# Designing a minibinder against a PsbP C-terminal domain-containing protein

A lysine on a strand, just ahead of a glycine-rich loop, marked the binding site on this PsbP C-terminal domain-containing protein from unclassified Elusimicrobiota. All structures and effects described here were predicted and evaluated at the interface by computer, not measured.

Target sequence: MRNSLLAAALLWTAATAGWAAPKEFPMPTRSESVSELFRCVVPEDWRSEAKPAPDRGIRYTDESMAIEVIRYGLKDSKYPTPERFLESLRTGGVKLDKAGAVLVSGQDGMSYRRQYKIGGGDGPVGRTEWIFEEYVVLPQKGSFWVLKFESPSPVHQSEPEGADLWRRFLKGFRLG

Starting 64-residue binder: LSAEHVRPLSPEEKEWLRRQPVTVYPQDDGYFVVVIDDDPPLRYVLTPEQFAEVFGGRPLPIVR

A model of the two together, with the target as the first chain:
């Protein structure tokens, strides 16, 4: 008989454990620490790639979805201000929706969304792929950070695993 | 960015695309983003060679 059978009543008395019991985590994760710049948690089997110059960033991906962490607003950066970055997202006939504030690393970031289809591909007619993107802009003194999510899933957070993955990433992301 | 979305085009798709009302966004890396008005927008990312093959005699609205 386990000592914790009566401690199970004690755990029940702790009141938060059972119904707030730890969710089974759907996949293993790993922690990433990039010098003194940022820390985050990504799925263990996602690979990391440096963004090509002049971007200062890392792309984490499983070939279907991606999360990118990018710093702009430095002297050699492609975008000197958040406004110049956001304007770049409005090109190509794509609307950029302001989705509102989101708490990231203890500060308010601003979330933006866009979506589009990519034409071409296999077969005589080709195929269209739906691309959903969400960007969180985190202003800093003398720079800013962009956190990007890219997914082939449609634009809703309530059901797709991709949207849940993104929410967890944002909760675990830390500057410094 | 642009190179990741380049796709082969079938002859039928080239001919279909040639007939569409499009807006062209030349990119800094030399590629062309060709947009068909839809919801959400339909984009084709073309190399210079593909762009010339599909559109190379047609006056088009180009957005810089």
């Amino acid at each position: 008989m386990r000592n914790s059978l009566l401690a199970a009543a004690l755990l029940w008395t702790a009141a938060t454990a059972g119904w707030a019991a730890p969710k089974e985590f759907p996949m293993p994760t790993r922690s990433e620490s990039v010098s003194e710049l940022f820390r985050c948690v990504v799925p263990e089997d996602w690979r990391s790639e440096a963004k090509p110059a002049p971007d200062r960033g890392i792309r984490y991906t499983d070939e279907s979805m991606a999360i990118e962490v990018i710093r702009y607003g430095l002297k050699d950066s492609k975008y000197p201000t958040p406004e110049r970055f956001l304007e770049s997202l409005r090109t190509g006939g794509v609307k950029l929706d302001k989705a509102g504030a989101v708490l990231v690393s203890g500060q308010d970031g601003m979330s933006y969304r866009r979506q589009y289809k990519i034409g071409g591909g296999d077969g005589p007619v080709g195929r269209t792929e739906w691309i959903f993107e969400e960007y969180v802009v985190l202003p800093q003194k003398g720079s800013f950070w962009v956190l990007k999510f890219e997914s082939p899933s449609p634009v809703h957070q309530s059901e797709p695993e991709g949207a849940d993955l993104w929410r967890r990433f944002l909760k675990g992301f830390r500057l410094g | 960015l642009s190179a990741e979305h380049v796709r082969p085009l079938s002859p039928e798709e080239k001919e279909w695309l040639r007939r569409q009302p499009v807006t062209v966004y030349p990119q800094d890396d030399g590629y062309f983003v060709v947009v068909i008005d839809d919801d959400p927008p339909l984009r084709y990312v073309l190399t210079p060679e593909q762009f010339a093959e599909v559109f190379g005699g047609r006056p088009l609205p180009i957005v810089r």

Initially, binder P41 and R43 formed backbone hydrogen bonds with that lysine, target K117, while binder R7, P8, E13 and Y44 met the loop. Each variant was made from the best design so far and compared with it, and only improvements were carried forward.

Variant 1. The binder's loop residue D38, which formed a salt bridge with target K117, was changed from D to Y. Predicted binding was reduced. The variant could not be placed reliably on the target, possibly because a bulky neutral ring left the lysine without its acidic partner.

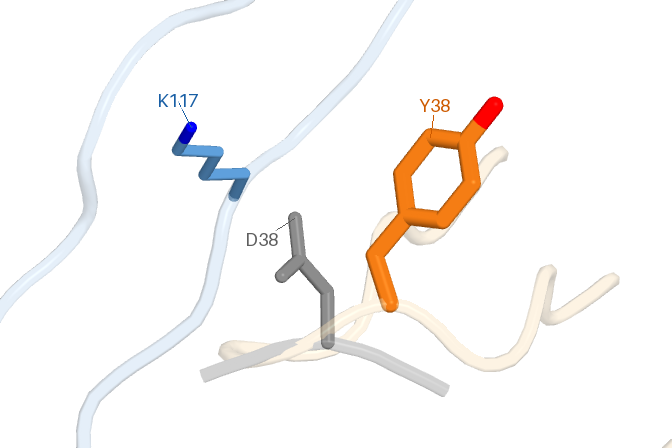
D to Y at position 38 near target K117, with the old side chain gray, the new one orange and target residues blue. Dashes in these pictures mark polar contacts in a single prediction; the discussion ignores those that don't recur across predictions.

Variant 2. P to V at position 41 replaced a loop proline that touched target V94 and paired with the K117 backbone. The variant ranked higher and was kept. V41 retained the hydrogen bond and also lay against K117, whose salt bridge passed from binder D38 to D39. Valine favors extended backbones and may have suited the neighboring target strand better.

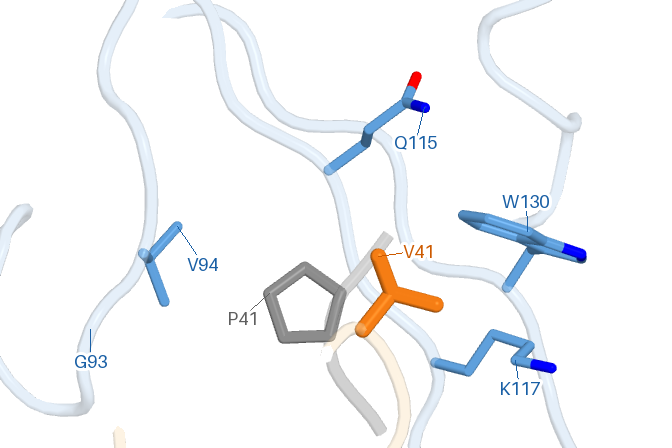
P to V at position 41, with target V94, K117 and W130.

Variant 3. In the binder's first helix, E13 touched target V125 and hydrogen-bonded to the G120 backbone. With E to Q at this position, predicted affinity was higher, and the change was carried forward. Q13 bonded to the backbone of target G121 and G123, while binder S10 and E12 reached P124. Removing a negative charge near target D122 may have let the loop settle closer.

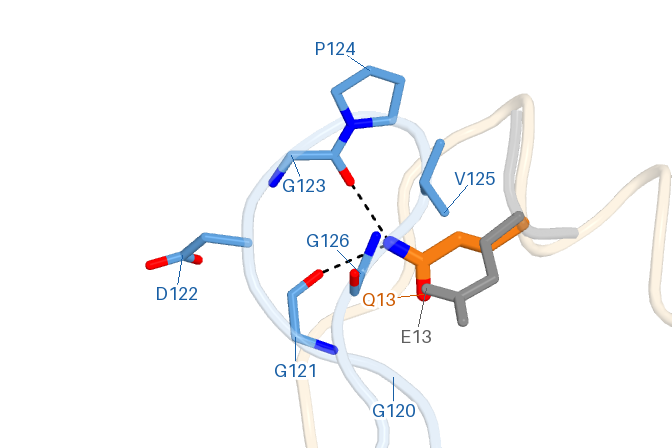
E to Q at position 13, beside target G120 through G126.

Variant 4. E to Y at position 12 altered a helix residue that now rested on target P124. Predicted binding was essentially unchanged. The ring touched both P124 and V125, but the added nonpolar contact apparently brought little net benefit.

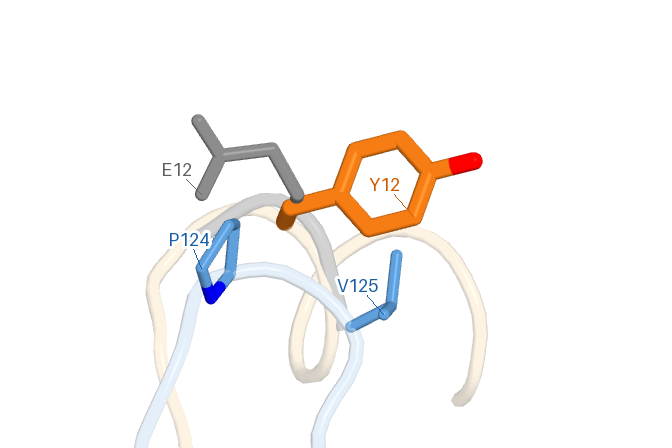
E to Y at position 12, with target P124 and V125.

Variant 5. The same glutamate beside target P124 was replaced again, by E to K at position 12. This variant scored far below the best design so far, and its binding arrangement was uncertain. A positive charge may have been unwelcome here, though the original proline contact did not explain why.

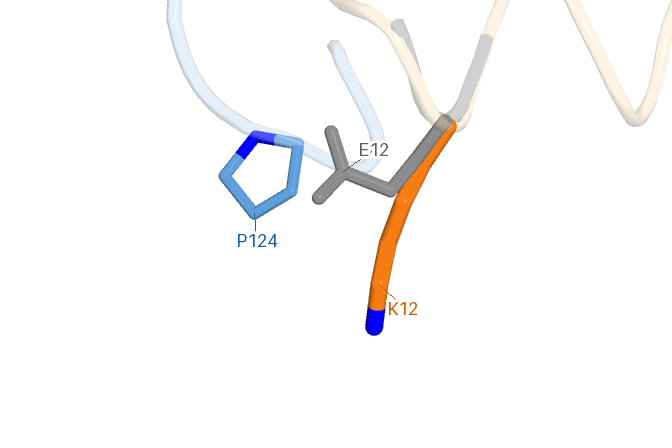
E to K at position 12, overlaid on the earlier design's pose near target P124.

Variant 6. E to G at position 12 removed the side chain that touched target P124. The variant ranked about level. Glycine only grazed the proline, suggesting that neither the glutamate's charge nor its packing was needed.

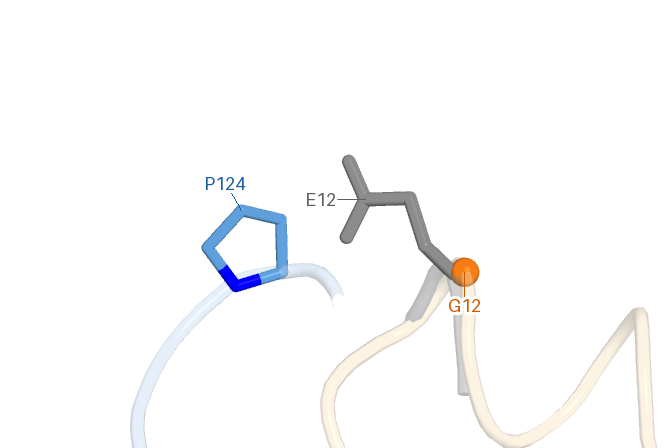
E to G at position 12, with target P124.

Variant 7. On the binder's third strand, Y44 lay against target G119 and G120. Y to W at this position was expected to reduce affinity greatly. Tryptophan kept both contacts, but binder S10 and E12 lost hold of target P124. The larger ring may have shifted the loop, at a cost that new packing on target I118 and V125 did not repay.

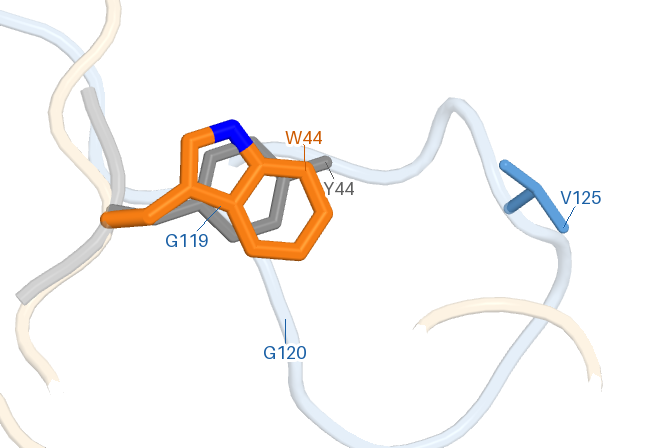
Y to W at position 44, with target G119, G120 and V125.

Variant 8. Y to F at position 44 took only the hydroxyl from the ring covering target G119 and G120. Predicted affinity was lower. Phenylalanine still covered both glycines, yet the contacts with target P124 again disappeared. The hydroxyl may have helped position the loop indirectly.

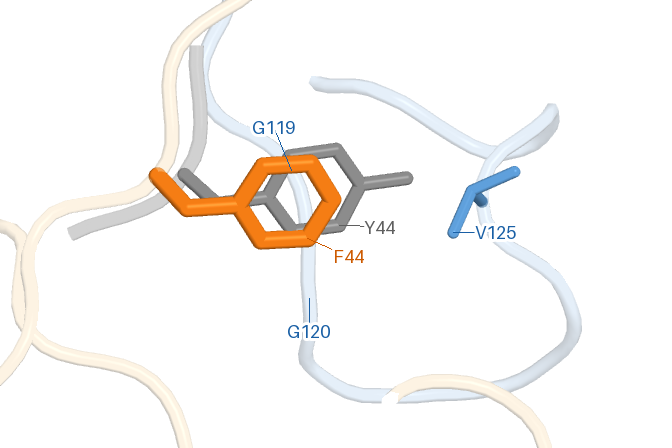
Y to F at position 44, with target G119, G120 and V125.

Variant 9. D to E at position 28 lengthened a binder loop residue that just brushed target K78. The variant scored about the same. E28 found no lasting partner on the target, as might be expected at the edge of an interface.

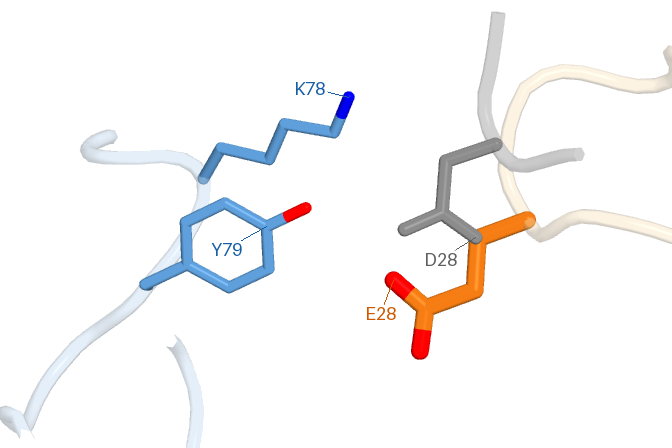
D to E at position 28, near target K78 and Y79.

Variant 10. R43, on the binder's third strand, leaned on target Y116, hydrogen-bonded to the G92 backbone and paired its own backbone with K117 and G119. After R to D at this position, predicted binding was sharply reduced. No dependable model of the complex emerged. Aspartate was probably too short to lie along Y116, and its side chain could not donate a hydrogen bond to G92.

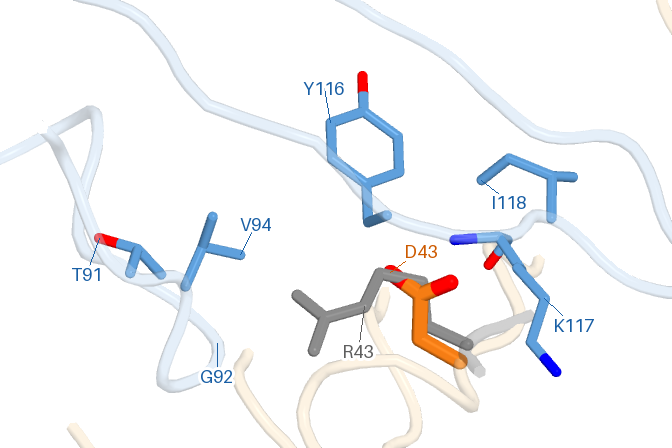
R to D at position 43, overlaid on the earlier design's pose near target G92, Y116 and K117.

Variant 11. Y to R at position 44 exchanged the ring on target G119 and G120 for a flexible, charged chain. The variant ranked far lower. Arginine touched only G119, and binder P8 and S10 lost their hydrogen bonds to the target loop. Glycines leave the backbone exposed, and tyrosine seemed to fit that surface best among the residues tried.

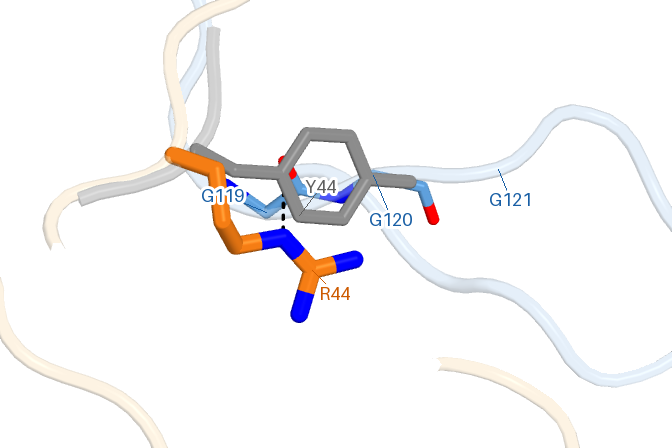
Y to R at position 44, with target G119, G120 and G121.

Variant 12. D to L at position 39 made the loop residue paired with target K117 nonpolar. Predicted affinity was much lower, and the binder's placement became unclear. Leucine is similarly branched but cannot form a salt bridge, so the lost charge was the likely cause.

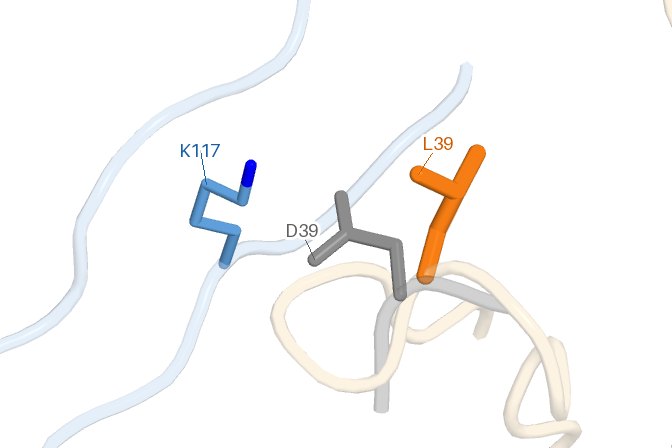
D to L at position 39, overlaid on the earlier design's pose near target K117.

Variant 13. Binder E4, in the N-terminal loop, formed a salt bridge with target R59 but sat near the acidic E68 and E150. E to Q at this position left predicted binding about unchanged. Q4 hydrogen-bonded to R59 and E150, so relief from repulsion may have balanced the lost attraction.

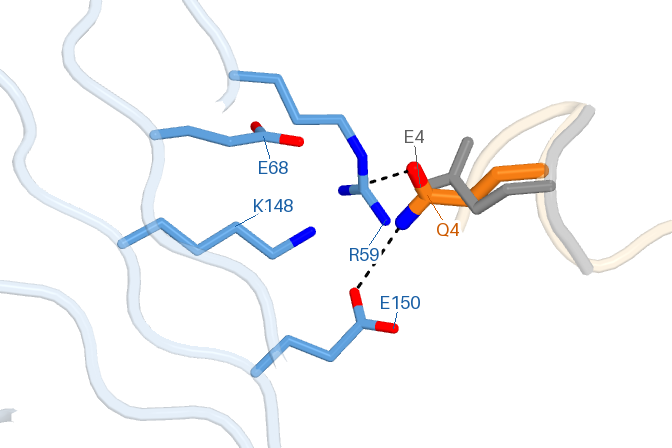
E to Q at position 4, with target R59, E68 and E150.

Variant 14. Q to L at position 13 replaced a side chain that touched target G120 and V125 and bonded to the G121 and G123 backbone. The variant scored level with the best design so far, so Q13 stayed. Leucine touched only G120, while binder S10 took up hydrogen bonds to G121 and G123. The earlier gain here may thus have owed more to losing the charge than to gaining an amide.

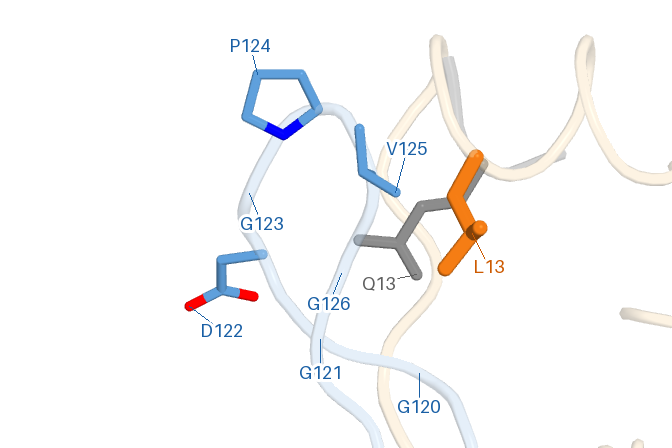
Q to L at position 13, beside target G120 through G126.

Variant 15. The binder's loop residue R7 stretched across target I118 and G120 and formed a salt bridge with E129. R to F at this position was expected to reduce affinity severely. The prediction gave no trustworthy bound arrangement. Phenylalanine offered nonpolar surface but presumably could not replace the charge pairing.

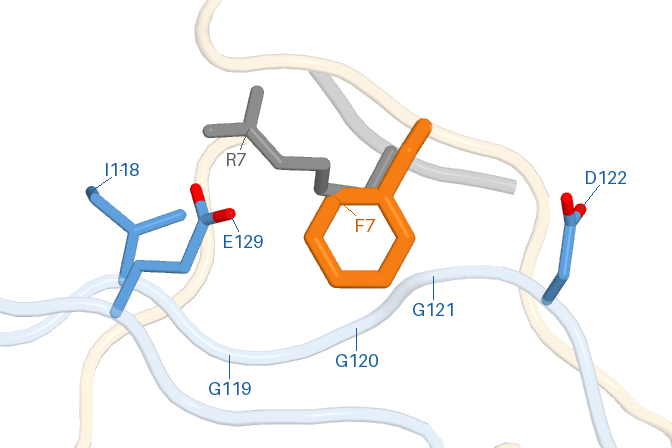
R to F at position 7, overlaid on the earlier design's pose near target I118, G120 and E129.

Variant 16. R to K at position 43 altered the strand residue that engaged target G92, Y116, K117 and G119. Predicted binding improved, and the change was kept. Lysine preserved all those contacts, while binder H5, S10 and Y25 gained others with target Y116, G123 and G93, respectively. Its smaller charged tip may have allowed a closer fit.

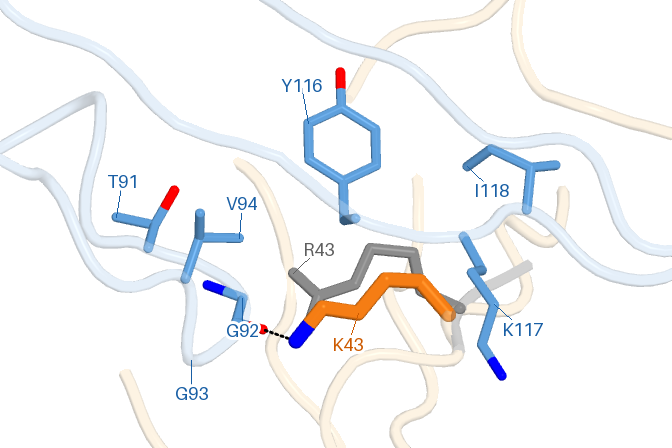
R to K at position 43, with target G92, Y116 and K117.

Variant 17. L to F at position 1 enlarged the binder's terminal residue, which touched target Y116. The variant scored above the best design so far and replaced it. F1 contacted target T91, V94 and Y116, although binder H5 left Y116, and V35 replaced V33 against target G92. The broader ring probably covered this largely nonpolar patch more fully.

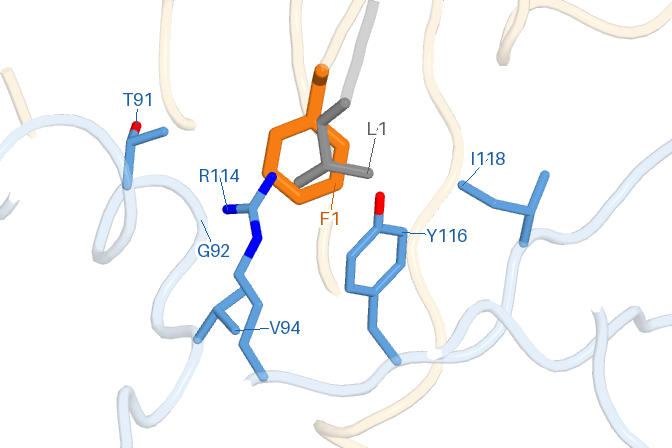
L to F at position 1, with target T91, V94 and Y116.

The best design overall combined L to F at position 1, E to Q at 13, P to V at 41 and R to K at 43. It ranked far higher than the start, and its interface was predicted with confidence.

Final sequence: FSAEHVRPLSPEQKEWLRRQPVTVYPQDDGYFVVVIDDDPVLKYVLTPEQFAEVFGGRPLPIVR

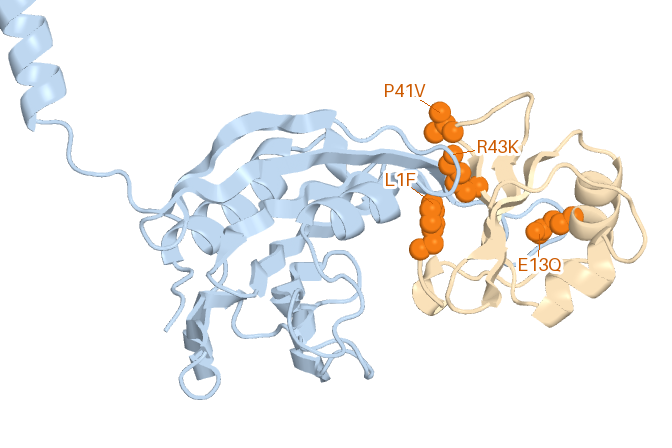
The final complex, with the target pale blue, the binder pale orange and side chains that differ from the start as orange spheres.

The predictions favored a binder that paired its backbone with target K117 and G119, using valine at position 41 and a long, positive side chain at 43, preferably lysine. They also favored two salt bridges, from binder D39 to target K117 and from binder R7 to target E129. Phenylalanine at position 1 suited the patch around target Y116. The glycine-rich loop was best met by tyrosine at 44 and an uncharged residue, glutamine or leucine, at 13.

Binder positions 4 and 28 tolerated conservative changes, and 12 accepted tyrosine or glycine. The predictions argued against lysine at 12, tyrosine at 38, aspartate at 43, nonpolar replacements for the salt bridges at 7 and 39, and even close aromatic substitutes for Y44.